# Editing a minibinder against a CdiI immunity protein

Target, a CdiI immunity protein domain-containing protein from Alphaproteobacteria: MSTHPEFDELTERFFQDVDRIFSTEAELLQFAIEPFSQERRLSLRGYLSLIASDDFDDKELLGIWNDSKAQWLFHSAPPLRLFLNKIRDRL

Starting binder, 86 residues: SRADSFFARLARRGEAIDPGDLTESQRRRLERFVRLAAEYYKKGQLDSEQMRRLLAVARRSPGDPEEFRELAREFGLPDEILRALQ

This is the structural model for those sequences.
């Protein structure tokens, strides 16, 4: 479903139990973003801003995440929006 | 903080093995591996996919501890990690 390769690579990093390896928010977010060069972080930042924006309703956003490579699930969009914004802010 | 609680809620895994269902021995093995994995990742001796695969096998512990050792050996990890899950 995703056509954004940086997003695919980002979501692959949220595999089951990764939060056991990187047990603080700072460590986990650093792990998630560290493979991306400056240019790719810029592209990813723009994409995360777009999908977390009002241009995507709750169903659309949850669909994007649930179709991604992540092994983490969200039951509702507000926590997911907050999570994506935290990632973006670290890029 | 609120962000820490938020991440705890986000770690729901519908079909995932609940760590609370593990035996004490299995939990200790997983905890030892988890601590070593971060160390070895920081040293550049373990990459993201290798961690994912080893975690998947460790979650099946004690079903096949030789499978974990074989996979870790394939990745060239030191004996310390191999011993952590014996």
């Amino acid at each position: 479903m995703s056509t954004h390769p940086e997003f695919d690579e980002l979501t692959e990093r949220f595999f089951q139990d990764v939060d056991r390896i990187f047990s603080t928010e700072a460590e986990l977010l650093q792990f998630a973003i560290e493979p991306f060069s400056q240019e790719r972080r810029l592209s990813l930042r723009g994409y995360l801003s777009l999908i977390a924006s009002d241009d995507f309703d709750d169903k659309e956003l949850l669909g994007i995440w649930n179709d991604s490579k992540a092994q983490w699930l969200f039951h509702s969009a507000p926590p997911l929006r907050l999570f994506l914004n935290k990632i973006r802010d670290r890029l | 903080s609120r962000a820490d609680s938020f991440f705890a809620r986000l770690a729901r895994r519908g079909e995932a093995i609940d760590p609370g269902d593990l035996t004490e021995s299995q939990r200790r093995r997983l905890e030892r591996f988890v601590r070593l994995a971060a160390e070895y990742y920081k040293k550049g001796q373990l990459d993201s996919e290798q961690m994912r695969r080893l975690l998947a096998v460790a979650r099946r512990s004690p079903g096949d501890p030789e499978e974990f050792r074989e996979l870790a050996r394939e990745f060239g990890l030191p004996d310390e990690i191999l011993r952590a899950l014996q």

The binder's two interface helices sit against target residues including F15, R20, I21, F22 and F31, while its N-terminal loop reaches target L28, W72, F74 and F83. All structures and binding effects here are computed, not measured.

Each step edits the parent, the best design so far. Residues are the binder's unless marked as the target's.

## P19D + S48M

Problem: Loop residue P19 has no steady contact, and S48, in the second helix, touches target F31. What do aspartate and methionine do?

Solution: Predicted affinity rises, and this design becomes the parent. The pose shifts. D19 forms a salt bridge with target R20, despite lying near target D17, and M48 packs against target R13, F15 and F31. Either the charge pair or the longer nonpolar side chain could be responsible.

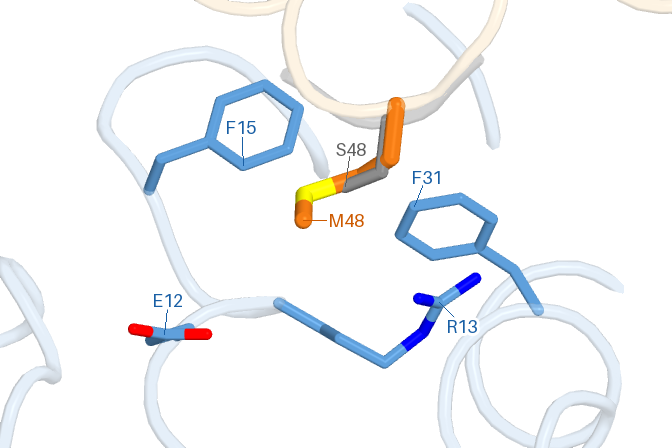
S48M beside target E12, R13, F15 and F31, with the old side chain gray, the new one orange and target residues blue. Each close-up shows one of several predicted models, with close polar atoms joined by dashes; the text goes by what most predictions agree on, which may be fewer bonds.

## A11M + R13F + R52F

Problem: A11 grazes target W72 and L73, R13 has no steady partner, and R52 lies against target F15. Do larger or greasier residues help?

Solution: The variant is expected to be a much weaker binder. It has no reliable pose, so contacts cannot identify the cause.

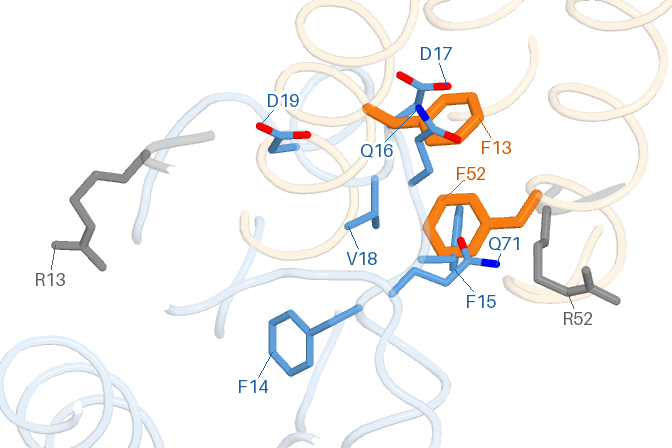
R13F and R52F with target F15, Q16, D17 and Q71.

## F6W + F7L + L30A

Problem: F6 touches target K86, F7 nestles among target E25, L28, L29, W72 and F83, and L30 meets target R20. What follows from resizing them?

Solution: Predicted affinity falls sharply, and the model cannot place the binder with confidence. Leucine may underfill F7's site, though this edit is not isolated.

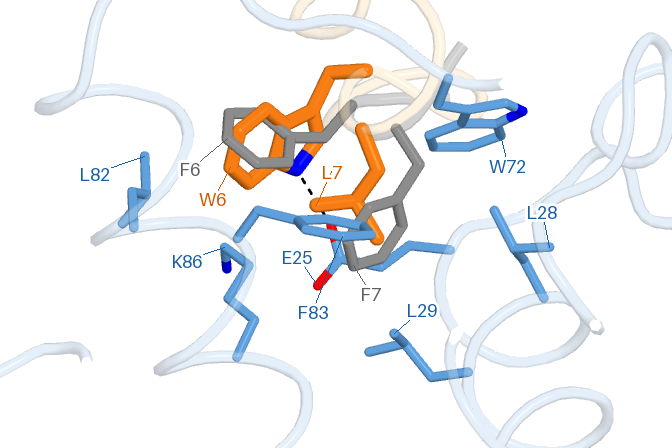
F6W and F7L with target L28, W72, F83 and K86.

## A11Q + M48W + L55K

Problem: A11 brushes target W72 and L73, M48 covers target R13, F15 and F31, and L55 contacts target D17 and I21. How does this trio fare?

Solution: It underperforms badly in silico, with no dependable pose. Tryptophan may crowd the site, or lysine may sit poorly against target I21.

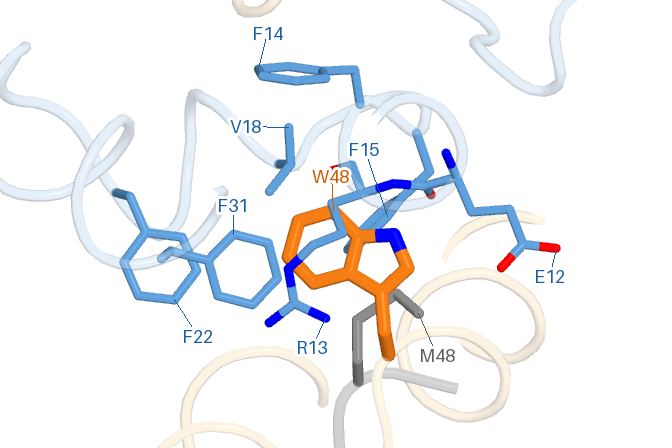
M48W with target R13, F15, F22 and F31.

## A8Y + M51L + L55K

Problem: A8 has no steady contact, M51 rests on target I21, F22 and F31, and L55 on target D17 and I21. What happens with lysine in different company?

Solution: Binding is predicted to be far weaker, and the pose is again uncertain. The shared L55K is a suspect, since it puts charge at a nonpolar contact, but it never appears alone.

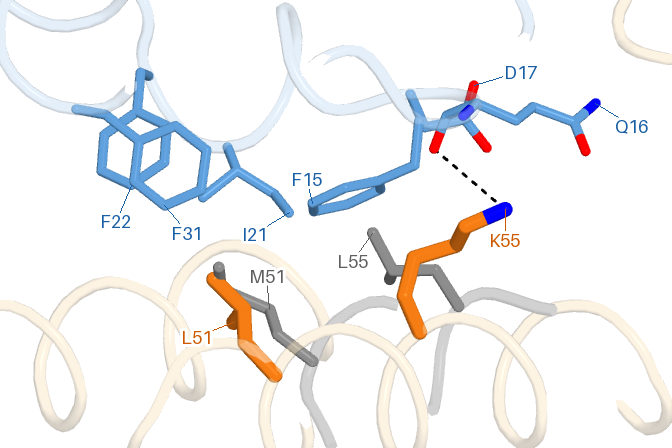
M51L and L55K with target D17, I21, F22 and F31.

## A11I + A38F

Problem: A11 only skims target W72 and L73, and A38, in the first helix, skims target I21. Is added bulk useful?

Solution: The pair is predicted to be deleterious. I11 hardly reaches target W72, while F38 packs against target E12, R13, F15 and F31. The pose shifts, and D19 and L30 lose target R20. The new packing may come at the expense of the existing fit.

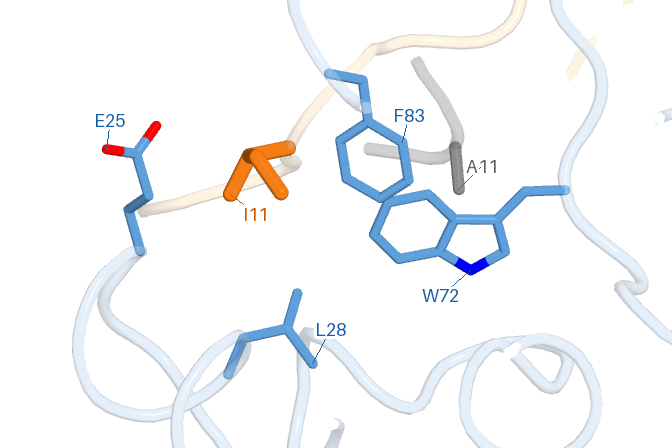
A11I with target E25, L28, W72 and F83.

## L10F + V34L + R52D

Problem: L10 touches target F74, V34 target R20 and I21, and R52 target F15. What do two enlargements and a charge reversal do?

Solution: Predicted affinity falls steeply, and no trustworthy pose emerges. Aspartate may cover target F15 less well than arginine's long chain, but any of the edits could be responsible.

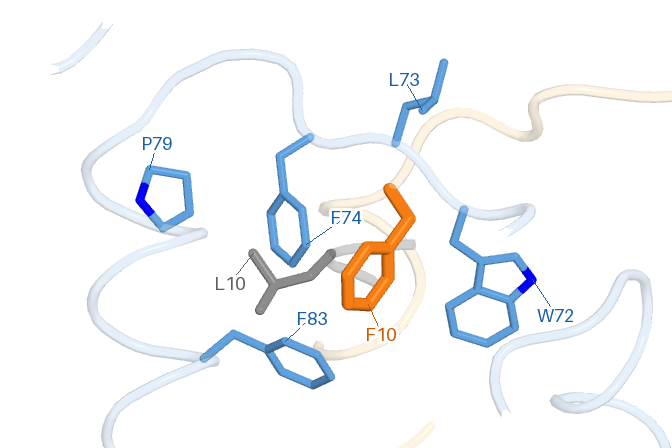
L10F with target W72, L73, F74 and F83.

## R13A + D18E

Problem: Neither R13 nor D18, both loop residues, holds a steady target contact. Does editing them matter?

Solution: The variant underperforms in silico. A13 touches target L73 and E18 finds no partner, while L30 loses target R20 and L55 loses target D17. The edits may act indirectly, through loop shape.

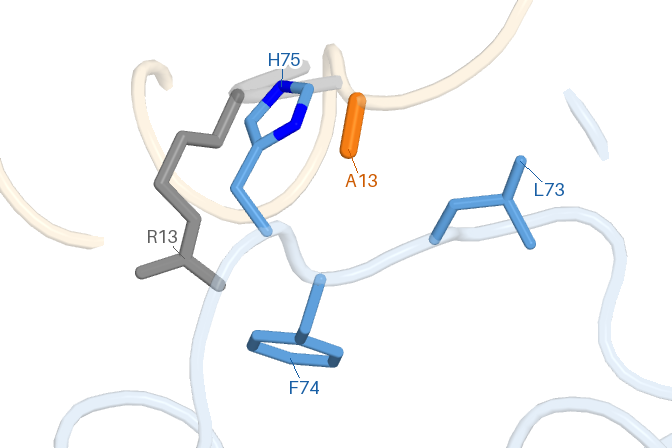
R13A with target L73, F74 and H75.

## F6Y + Y41T

Problem: F6 leans on target K86. Y41 packs against target F22 and F31 and hydrogen-bonds to target E34. What do tyrosine and threonine change?

Solution: This design is predicted to bind more weakly. Y6 has no steady contact, and T41 only grazes target F22. Threonine is probably too short to supply both the packing and the hydrogen bond, though F6Y may contribute.

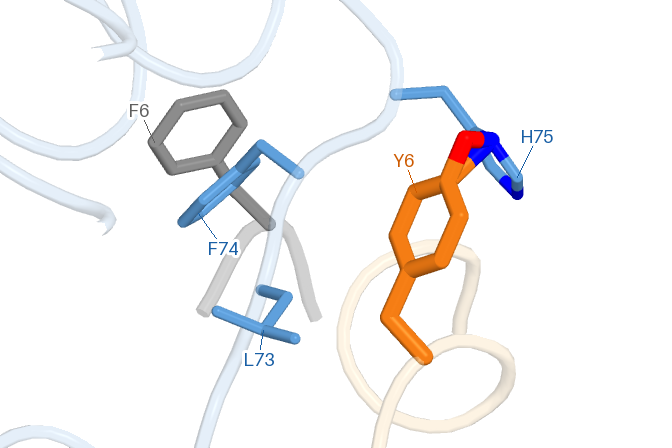
F6Y with target L73, F74 and H75.

## S5P + F6L

Problem: S5 has no lasting partner, and F6 touches target K86. How are proline and leucine received?

Solution: Predicted affinity falls. P5 makes no steady contact and L6 still touches target K86, but M51 loses target F22 and L55 loses target D17. The local contacts do not explain the loss.

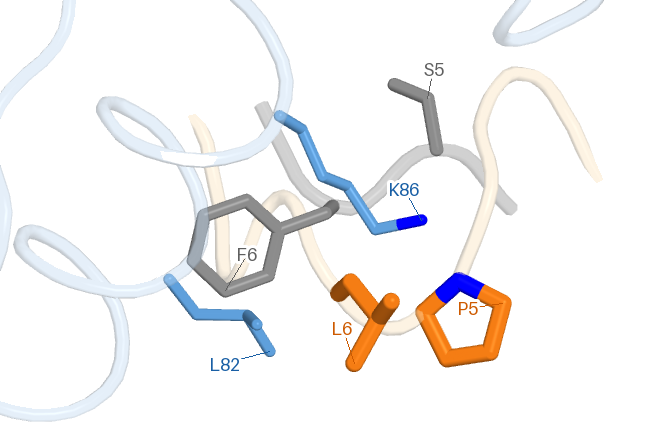
S5P and F6L with target L82 and K86.

## S5H + F7V + L10I

Problem: S5 is unengaged, F7 sits among target E25, L28, L29, W72 and F83, and L10 meets target F74. What is the effect of these replacements?

Solution: A weaker binder is expected. H5 stays unengaged and I10 adds target W72, but V7 keeps none of F7's contacts. Valine is probably too small for this site.

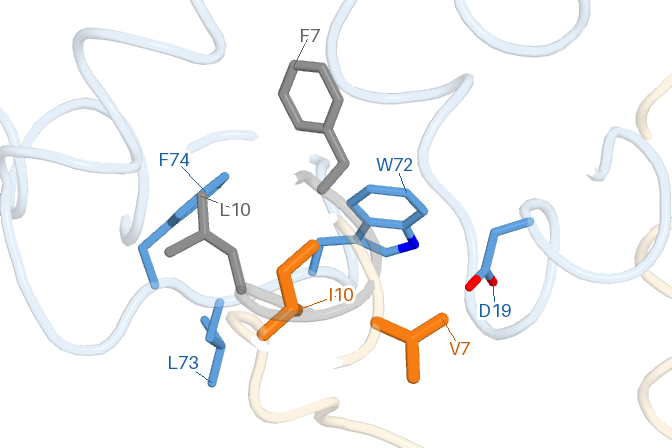
F7V and L10I with target W72, L73 and F74.

## F7M + A38V + R59K

Problem: F7 occupies the site around target L28 and W72, and A38 grazes target I21. R59 touches target Q16 and pairs with target D17, near target R20. How do these conservative edits fare?

Solution: They are predicted to be strongly deleterious, leaving the pose unresolved. Every variant replacing F7 has lost ground, which suggests its ring matters, although other edits always accompany the change.

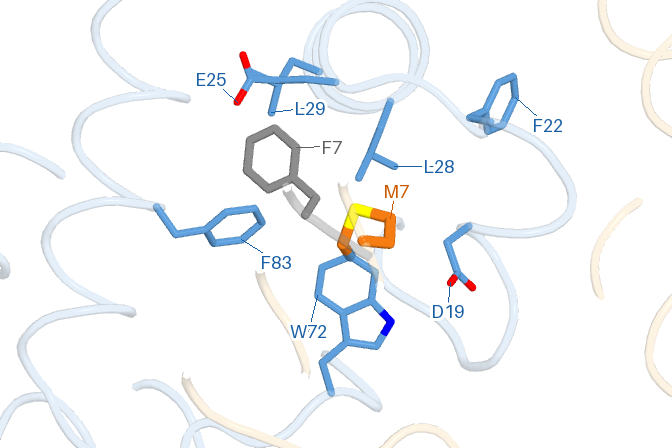
F7M with target L28, L29, W72 and F83.

## R12K + A38N + R59N

Problem: R12 pairs with target D19 near target R20, A38 skims target I21, and R59 pairs with target D17. What does this polar set do?

Solution: It is predicted to be neutral, so the parent stays. N59 loses contact, but K12 now pairs with target D17, and N38 hydrogen-bonds to target E27 and the backbone of target I21. Gains and losses may cancel.

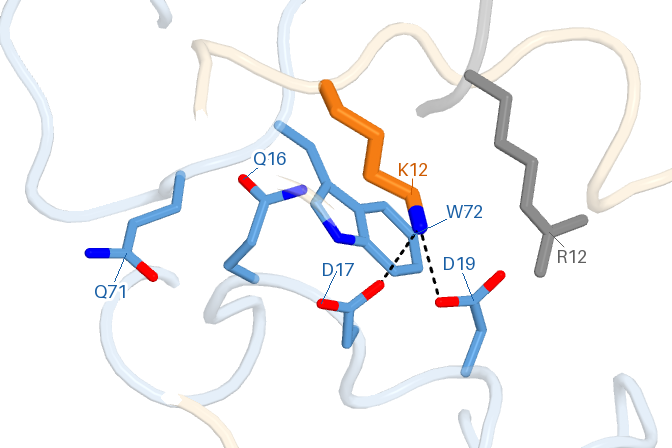
R12K with target Q16, D17, D19 and W72.

## G14L + D19Y + R59L

Problem: G14 has no steady contact, while D19 and R59 form salt bridges with target R20 and D17, respectively. What do larger or uncharged residues do here?

Solution: The design is predicted to bind much more weakly, in a shifted pose. L14 finds no partner, Y19 grazes target R20, and L59 packs against target D17. Losing both salt bridges is a plausible cause, as is losing glycine's flexibility.

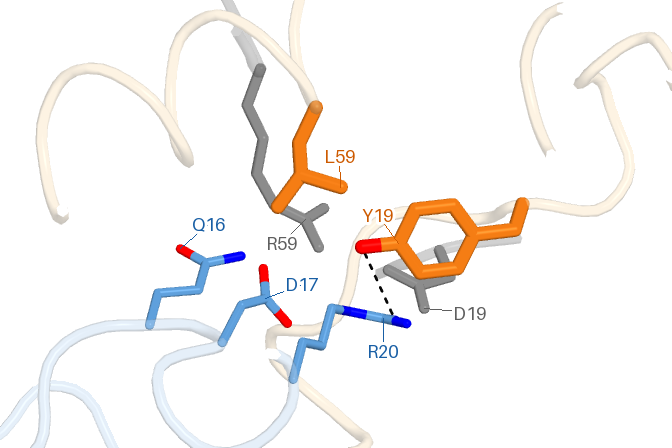
D19Y and R59L with target Q16, D17 and R20.

## L10D + R12Y + E49R

Problem: L10 touches target F74, R12 pairs with target D19 near target R20, and E49 has no steady partner. What comes of redistributing charge?

Solution: The variant outperforms the parent in silico and replaces it. D10 packs against target F74 and H75, hydrogen-bonds to the latter's backbone, and pairs its own backbone with that of target L73. Y12 packs against target Q16 and W72, and R49 forms a salt bridge with target E12. Loop anchoring and the new charge pair may both help.

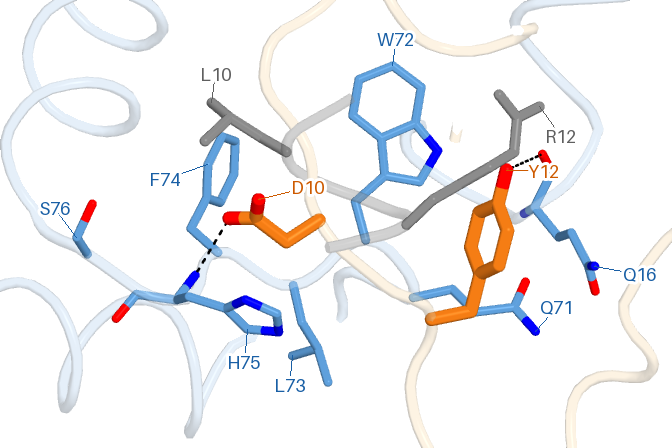
L10D and R12Y with target Q16, W72, L73, F74 and H75.

## D18E + V34I + S61N

Problem: D18 now grazes target Q16, V34 rests on target R20 and I21, and S61 has no steady contact. What do slightly larger residues do?

Solution: The edits are predicted to be beneficial and are kept. I34 adds target D17 to valine's contacts, and F7 gains target L29 and F83. E18 and N61 have no steady partners, so isoleucine's extra carbon is the likeliest contributor, though it is not tested alone.

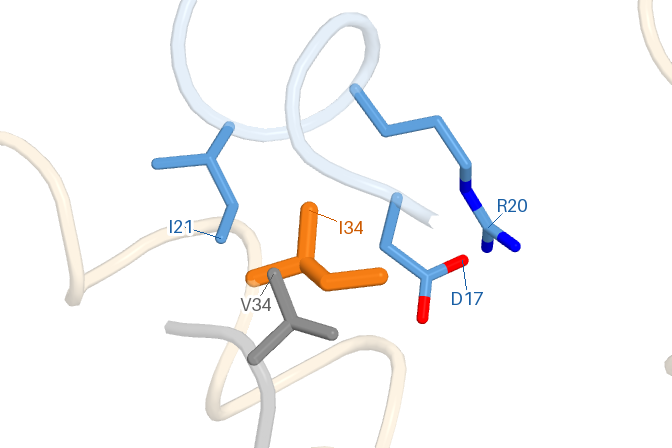
V34I with target D17, R20 and I21.

## The best design

This design carries L10D + R12Y + D18E + P19D + V34I + S48M + E49R + S61N. It has a confidently modelled interface and is predicted to bind far more tightly than the start.

Final sequence: SRADSFFARDAYRGEAIEDGDLTESQRRRLERFIRLAAEYYKKGQLDMRQMRRLLAVARRNPGDPEEFRELAREFGLPDEILRALQ

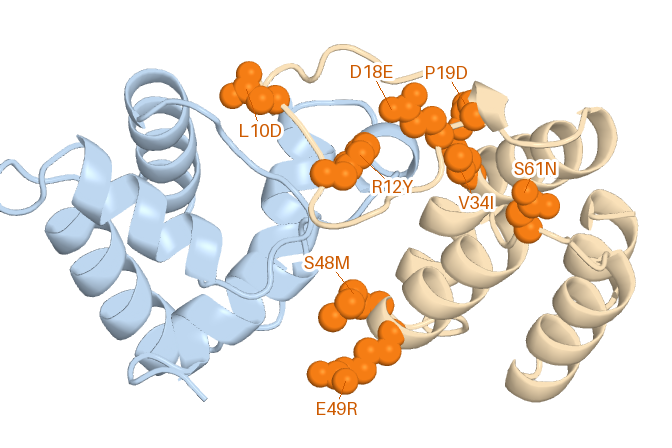
The final complex, with the target pale blue, the binder pale orange and side chains that differ from the start as orange spheres.

## What the target wants

Because edits always come in groups, preferences at single positions are inferences. The predictions favor nonpolar cover over target F15, I21, F22 and F31, supplied by I34, M48, M51 and L55. Y41 adds a ring that packs there while hydrogen-bonding to target E34.

In the loop, they favor phenylalanine at 7 against target L28, W72 and F83, aspartate at 10 beside the backbone of target H75, and tyrosine at 12 against target W72. Around the edge, they favor complementary charges: D19 for target R20, R49 and R52 for target E12, and R59 for target D17, though the last appears replaceable when another residue takes over its partner.

The predictions disfavor variants that replace F7, shorten Y41, put lysine at 55, add a large ring at 38 or 48, or remove the charges at 19 and 59 together.